The target was a cytochrome c domain-containing protein from Oceanospirillales.

Target sequence: MRKHCFFTASWLTLMVVGHAMAEDRPFSSDTPQLEDGKRVYRQYCASCHGTQGEGMPNWEEQNALGELPAPPHGPEGHTWKHSDAMLYRIIAEGWRDPWNKTDRLTMPAYQEVLAPSEIRDVVNYLKTLWTQEQRRHQADESIENPFPIQTGIPPE

Starting nanobody (numbered sequentially along the chain): EVQLVESGGGLVQPGGSLTLSCAASGSISSLKPLAWYRQAPGKKRELVAGIDSKGSTVYMDSVKGRFTISRDNAKNSVYLQMNSLRAEDTAVYYCAANEGRGSPFPDYWGQGTLVTVSS

Predicted starting complex, target first:
Amino acid sequence: MRKHCFFTASWLTLMVVGHAMAEDRPFSSDTPQLEDGKRVYRQYCASCHGTQGEGMPNWEEQNALGELPAPPHGPEGHTWKHSDAMLYRIIAEGWRDPWNKTDRLTMPAYQEVLAPSEIRDVVNYLKTLWTQEQRRHQADESIENPFPIQTGIPPE
Amino acid sequence: EVQLVESGGGLVQPGGSLTLSCAASGSISSLKPLAWYRQAPGKKRELVAGIDSKGSTVYMDSVKGRFTISRDNAKNSVYLQMNSLRAEDTAVYYCAANEGRGSPFPDYWGQGTLVTVSS
Repeated sequence: MRKHCFFTASWLTLMVVGHAMAEDRPFSSDTPQLEDGKRVYRQYCASCHGTQGEGMPNWEEQNALGELPAPPHGPEGHTWKHSDAMLYRIIAEGWRDPWNKTDRLTMPAYQEVLAPSEIRDVVNYLKTLWTQEQRRHQADESIENPFPIQTGIPPE
Repeated sequence: EVQLVESGGGLVQPGGSLTLSCAASGSISSLKPLAWYRQAPGKKRELVAGIDSKGSTVYMDSVKGRFTISRDNAKNSVYLQMNSLRAEDTAVYYCAANEGRGSPFPDYWGQGTLVTVSS
């Protein structure tokens, strides 16, 4: 279940207030949400980014089609430098490297396949691949650029 | 530690010209790819032009022939010459850089400089 909207239906039955619901930059590596993120990653992401987030071989060089291969998501890549909002947008909308010689989205769009909560869960799973310092940096980047409100894609 | 500082934005009439400058400082290498992005009100931020460390360039279609990106590796700077400006070019322009090759999505951004094209 998701961090906010618990939230309204259960809140009415619980009569519990107490959480400002600015939640979930937790470090924990074994929560149910992280298991959901890991499942989403294995099903939709690992075929391009590797089962351990290692990326494609020679990911820094254009291939024979003039396209950059899928980058790693681990400490050696650039993923940990981007805010929650940015990572969400890339997964939801896809991405094409402007230097690619083809017009296709080499990172496909997932907003028609994954629910907003599943996109958030996989981003949170990716954080388990980073060092503590990298997670801290990424959390700082996310202060002004959090995951979108329940209904939408991150603001631009 | 990387800093990107844009300058050169302003108000200009249609058909006019502006030159944007961006100085990179801190730990960023002069070999890193540099780019200009822009964001108009109500639109997504979009790549305008990019130049890598070897001088290879890319441009969005709507600016080809009007805009020229260049870099000065000795000054760790990138420039955008904007000619034949149109109202549709009105936007905040951002300098952006990648840490290194293999991730084309920018790792660092400047604060932006406003370009307004208006009669």

All structures and binding outcomes described here are computational predictions, and none has been measured.

The first variant carried R101M in CDR3, where the binder's Arg101 only grazed target Trp59, Glu60, Gln62 and His78. The mutation was predicted to be neutral, and the starting design remained the baseline. The variant could not be placed reliably on the target, but the result suggested that the arginine's charge contributed little in this design.

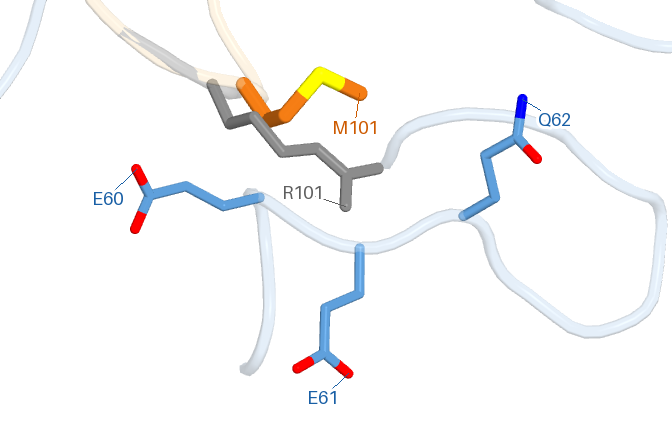
Close-up of R101M, with the old side chain in gray, the new one in orange, and target Glu60, Glu61 and Gln62 in blue. Throughout, dashed lines are the polar contacts of just the one model drawn; the discussion ignores those that don't recur across predictions.

In CDR2, V58I extended a valine that rested against target Trp99. Predicted affinity was essentially unchanged, and the mutation was not kept. Ile58 contacted both Pro98 and Trp99 of the target, while binder Phe105 lost its contact with target His82. The site appeared to accept a slightly larger aliphatic group without net benefit.

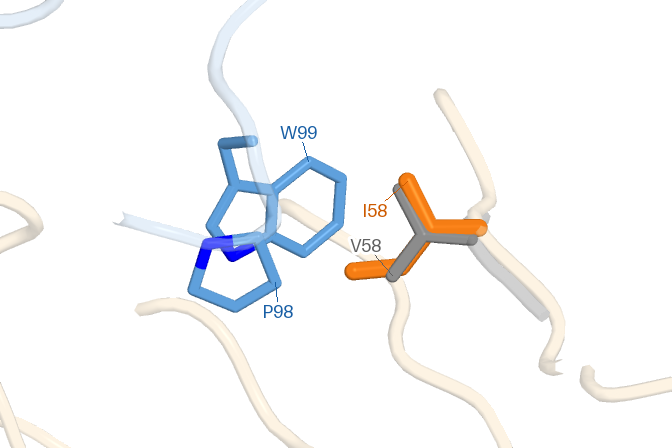
V58I with target Pro98 and Trp99.

S56M replaced a CDR2 serine that lay at the very edge of contact with target Trp99. This variant was predicted to bind more weakly than the baseline. No dependable model of the complex emerged, so contacts could not explain the loss.

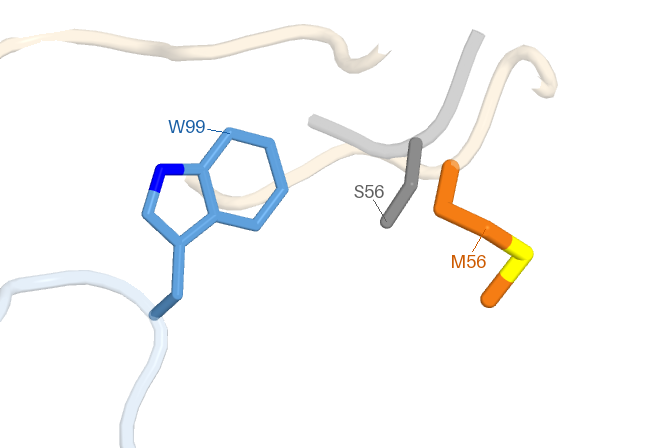
S56M beside target Trp99.

The same serine, with its marginal approach to target Trp99, was exchanged for a large aromatic residue in S56W. Predicted affinity was lower, and the binding geometry was uncertain. Together with the methionine result, this suggested that position 56 suited a small polar residue better than a bulky hydrophobic one.

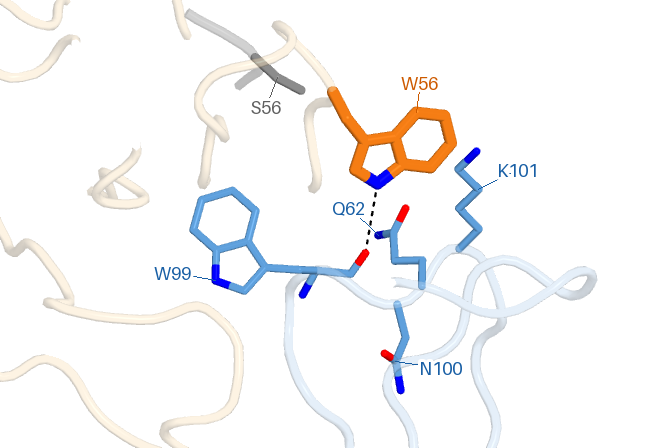
S56W with target Gln62, Trp99, Asn100 and Lys101.

V58Y put an aromatic ring in place of the CDR2 valine adjoining target Trp99. The mutation was predicted to be deleterious. The tyrosine could not be located with confidence, although its rigid ring may have been too large for a space that accommodated valine and isoleucine.

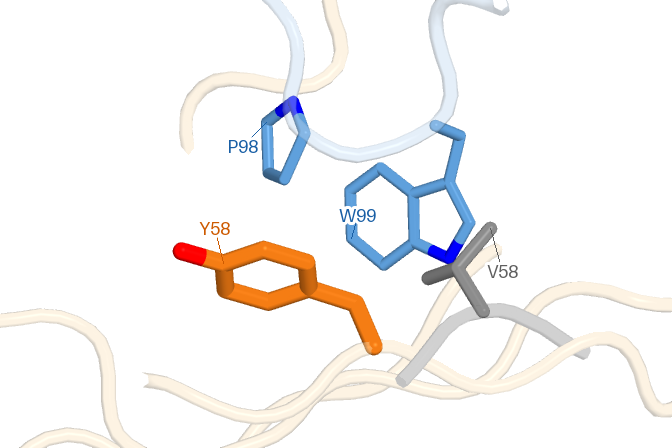
V58Y alongside target Pro98 and Trp99.

In CDR3, E99S removed the binder carboxylate that formed a salt bridge with target Lys81. The change was expected to reduce affinity. No reliable structure was obtained, but a short, uncharged serine cannot replace an ion pair, making loss of that interaction the likely cause.

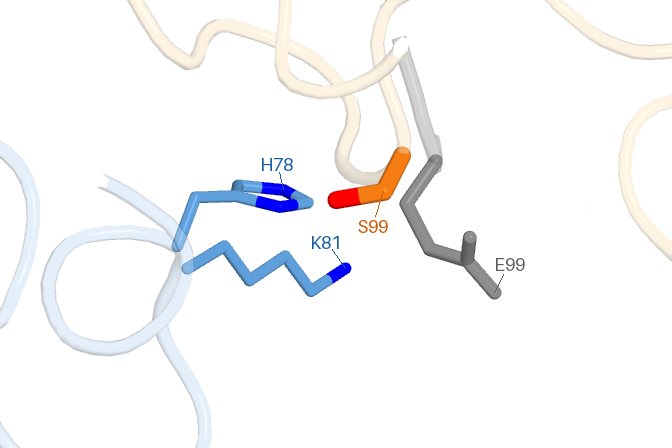
E99S overlaid on the baseline pose, with target His78 and Lys81.

D107Q altered another acidic CDR3 residue, which hydrogen-bonded to target His78 and lay against both that histidine and Lys81. The variant was predicted to bind worse. Its contacts remained unresolved. Glutamine is both longer than aspartate and uncharged, so either a poorer fit or weaker attraction to the lysine could have been responsible.

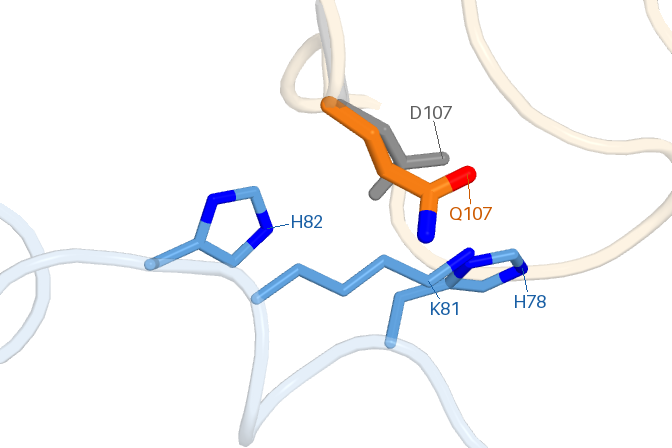
D107Q superimposed on the baseline pose, with target His78, Lys81 and His82.

V58A trimmed the binder valine that touched target Trp99 to a single methyl group. Predicted affinity fell below that of the baseline, and the modelled arrangement was unreliable. Alanine probably offered too little surface to the tryptophan. Across the substitutions at position 58, a medium-sized, branched aliphatic side chain appeared to fit best.

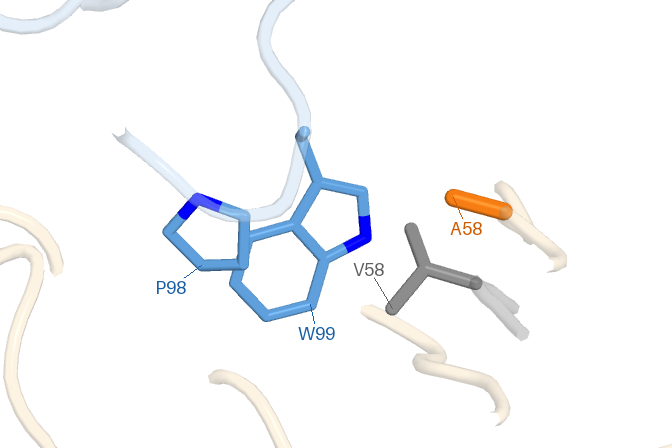
V58A next to target Pro98 and Trp99.

Binder Asp52, also in CDR2 and also against target Trp99, was changed in D52Y. This mutation was predicted to be deleterious. Crowding by the larger ring was a possible reason, though there was no trustworthy pose in which to check it.

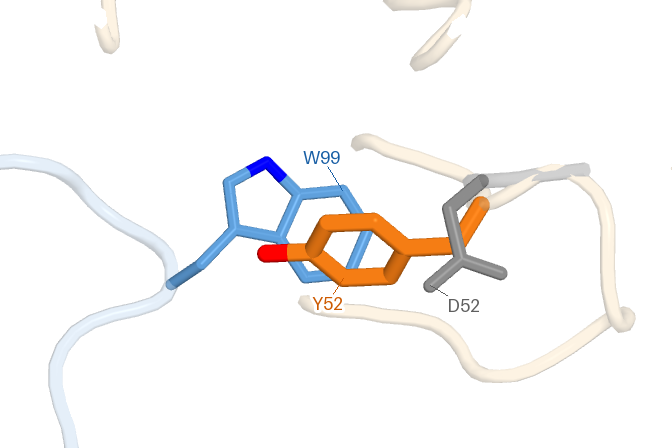
D52Y laid onto the baseline pose, with target Trp99.

D107N converted the aspartate that contacted target His78 and Lys81 into its amide. The variant was predicted to bind more weakly, and the starting design was still the baseline. The new contacts could not be established. Because asparagine nearly preserves the size of aspartate, the losses with both amides pointed to the negative charge near target Lys81 as the useful feature.

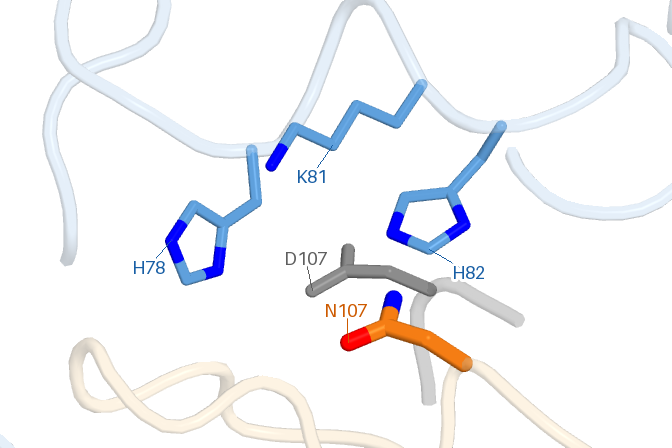
D107N with target His78, Lys81 and His82.

In CDR1, P33V replaced a proline that had no consistent contact with the target. The variant was predicted to bind far more tightly and became the baseline. Val33 packed against target Trp99, and binder Lys54 gained a salt bridge to target Glu61. Meanwhile, binder Lys44 no longer packed against target Arg89, and binder Asp107 lost its hydrogen bond to target His78. The gain plausibly came from added nonpolar contact with the tryptophan, perhaps helped by releasing the backbone constraint of proline.

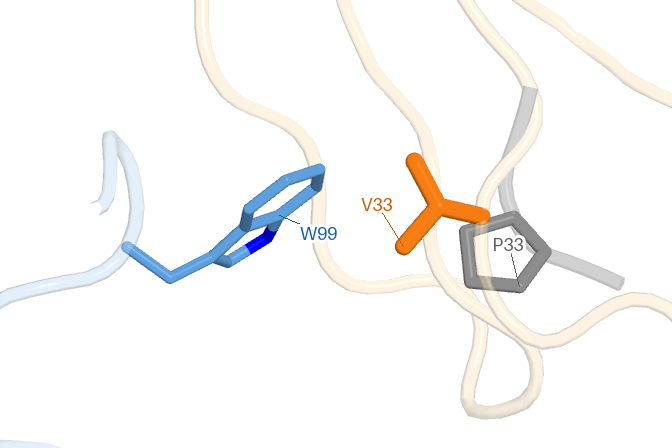
P33V with target Trp99.

V33D then placed a carboxylate where the newly introduced valine met target Trp99. Predicted affinity was far lower, so valine was retained. Asp33 still touched the tryptophan and hydrogen-bonded to it, and binder Arg101 also reached that ring. Binder Phe105 exchanged its packing against target His82 for a backbone hydrogen bond. However, the salt bridge from binder Lys54 to target Glu61 disappeared, as did a backbone hydrogen bond between binder Ser56 and target Trp99. The new bonds probably could not repay these losses and the cost of partly burying a charge.

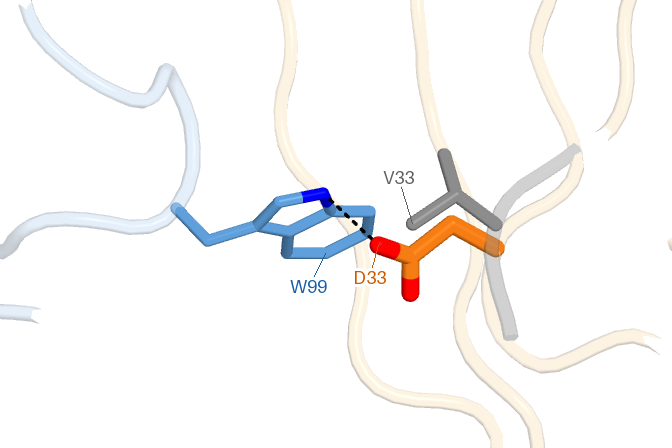
V33D beside target Trp99.

G102F added a large side chain to a CDR3 glycine that made a backbone hydrogen bond with target His78. The mutation was expected to reduce affinity greatly and was discarded. Phe102 contacted target Trp59, Glu60, Leu68 and His78, and binder Lys44 gained a salt bridge to target Glu93. The glycine's hydrogen bond was gone, along with the links from binder Lys54 to target Glu61 and from binder Ser56 to target Trp99. The ring may have made its local contacts by displacing the rest of the binder, or the loop may have needed the flexibility of glycine.

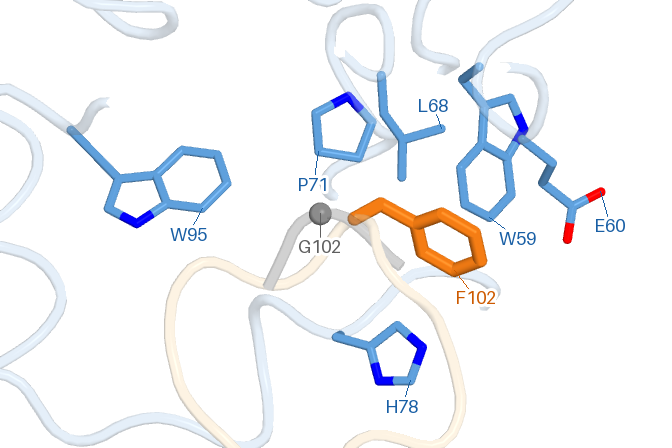
G102F among target Trp59, Glu60, Leu68, Pro71, His78 and Trp95.

G100S changed a nearby CDR3 glycine that only brushed target Glu60. This variant was predicted to bind better, and the mutation joined P33V in the baseline. Ser100 lay against target Trp59 and His78. The neighboring binder Arg101 gained a backbone hydrogen bond with target Glu60 and packed against both Glu60 and Trp99. The small side chain seemed to fill available space and settle the loop in a more productive conformation.

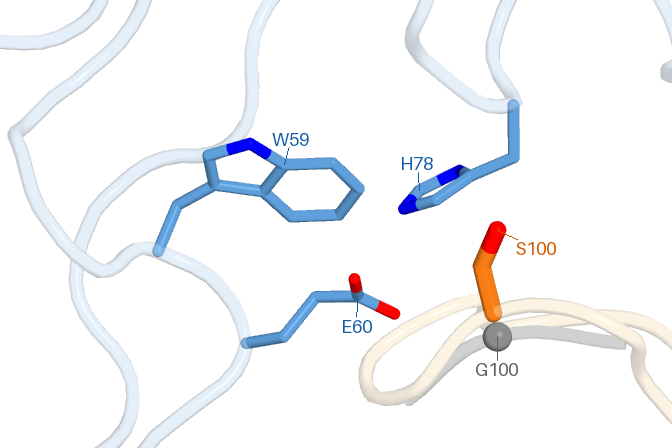
G100S with target Trp59, Glu60 and His78.

F105M replaced the CDR3 phenylalanine that sat against target His82, Met86, Arg89 and Ile90. The substitution was predicted to be neutral and was not adopted. Of those partners, Met105 retained only Met86. The contacts did not explain why this cost so little, although a flexible hydrophobic side chain may have been sufficient here.

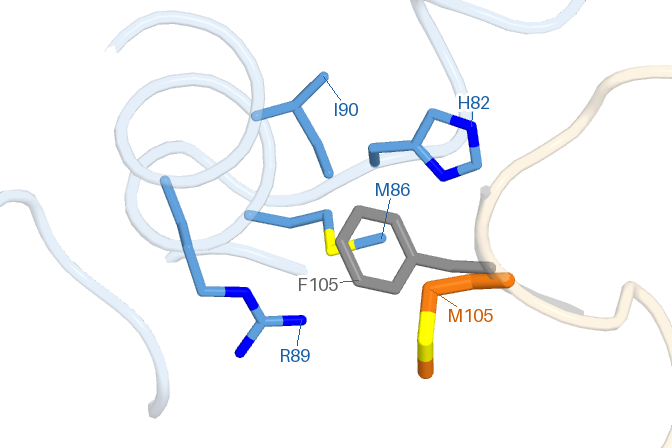
F105M amid target His82, Met86, Arg89 and Ile90.

In CDR1, K32G removed the side chain that formed a salt bridge with target Glu60. The variant was predicted to bind worse than the baseline. Gly32 made no persistent target contact, binder Arg101 lost its packing and backbone hydrogen bond with Glu60, and binder Gly102 lost its backbone hydrogen bond with target His78. The lysine therefore appeared both to complement an acidic loop on the target and to help hold CDR3 in position.

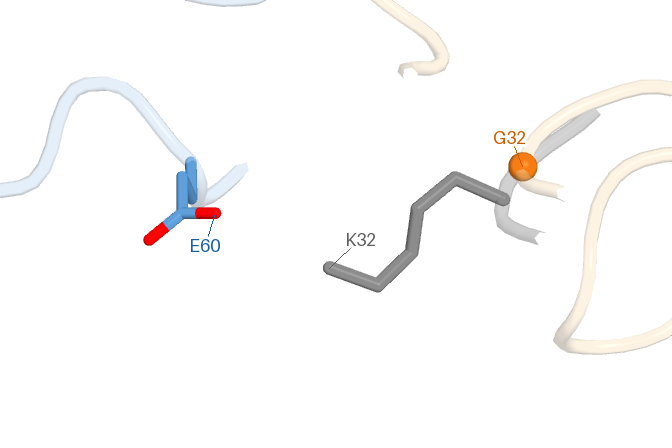
K32G with target Glu60.

D52I substituted a branched hydrophobic residue for the CDR2 aspartate adjoining target Trp99. Predicted affinity was about the same, leaving the baseline unchanged. Ile52 maintained the tryptophan contact, while binder Arg101 lost its own and binder Phe105 no longer touched target Arg89. Negative charge thus seemed dispensable at position 52. The earlier loss with tyrosine more likely reflected size or shape, although it arose on a different baseline.

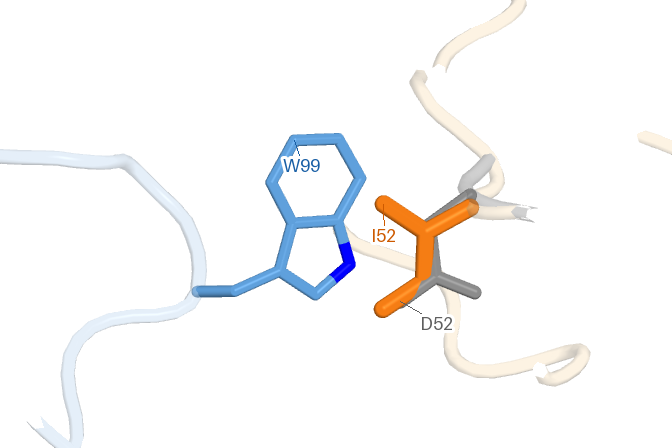
D52I next to target Trp99.

The best design overall carried P33V/G100S. It was predicted to bind far better than the starting nanobody, and its interface was modelled with confidence.

Final sequence: EVQLVESGGGLVQPGGSLTLSCAASGSISSLKVLAWYRQAPGKKRELVAGIDSKGSTVYMDSVKGRFTISRDNAKNSVYLQMNSLRAEDTAVYYCAANESRGSPFPDYWGQGTLVTVSS

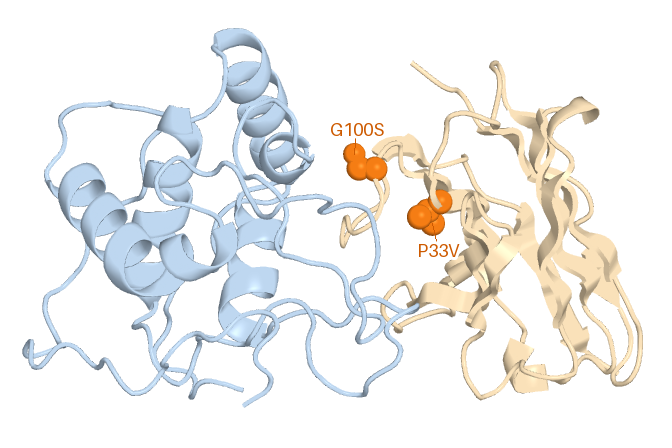
The whole final complex, with the target in pale blue, the binder in pale orange, and the side chains introduced by P33V/G100S as orange spheres.

Taken together, the predictions favored surrounding target Pro98 and Trp99 with side chains of modest size. On the binder, this meant valine at position 33, the source of the largest predicted gain, valine or isoleucine at 58, aspartate or isoleucine at 52, and serine at 56. Framework Leu47 also contacted this patch but was not varied. The predictions further favored complementary charges, with binder Lys32 and Lys54 facing target Glu60 and Glu61, and binder Glu99 and Asp107 facing target Lys81. The role of Lys54 was inferred from contacts alone.

Within CDR3, small residues were preferred near target Trp59 and His78, namely serine at 100 and glycine at 102. Binder Arg101 ultimately bridged target Glu60 and Trp99 and paired with Asp97, but it was varied only before those contacts formed. Binder Pro104 and Phe105 covered the hydrophobic surface around target Met86, Ile90 and Trp95, with methionine tolerated at 105. The predictions disfavored removing the binder's charges at 32, 99 or 107, placing aspartate at 33, shrinking 58 to alanine, and introducing methionine at 56 or large aromatic residues at 52, 56, 58 or 102.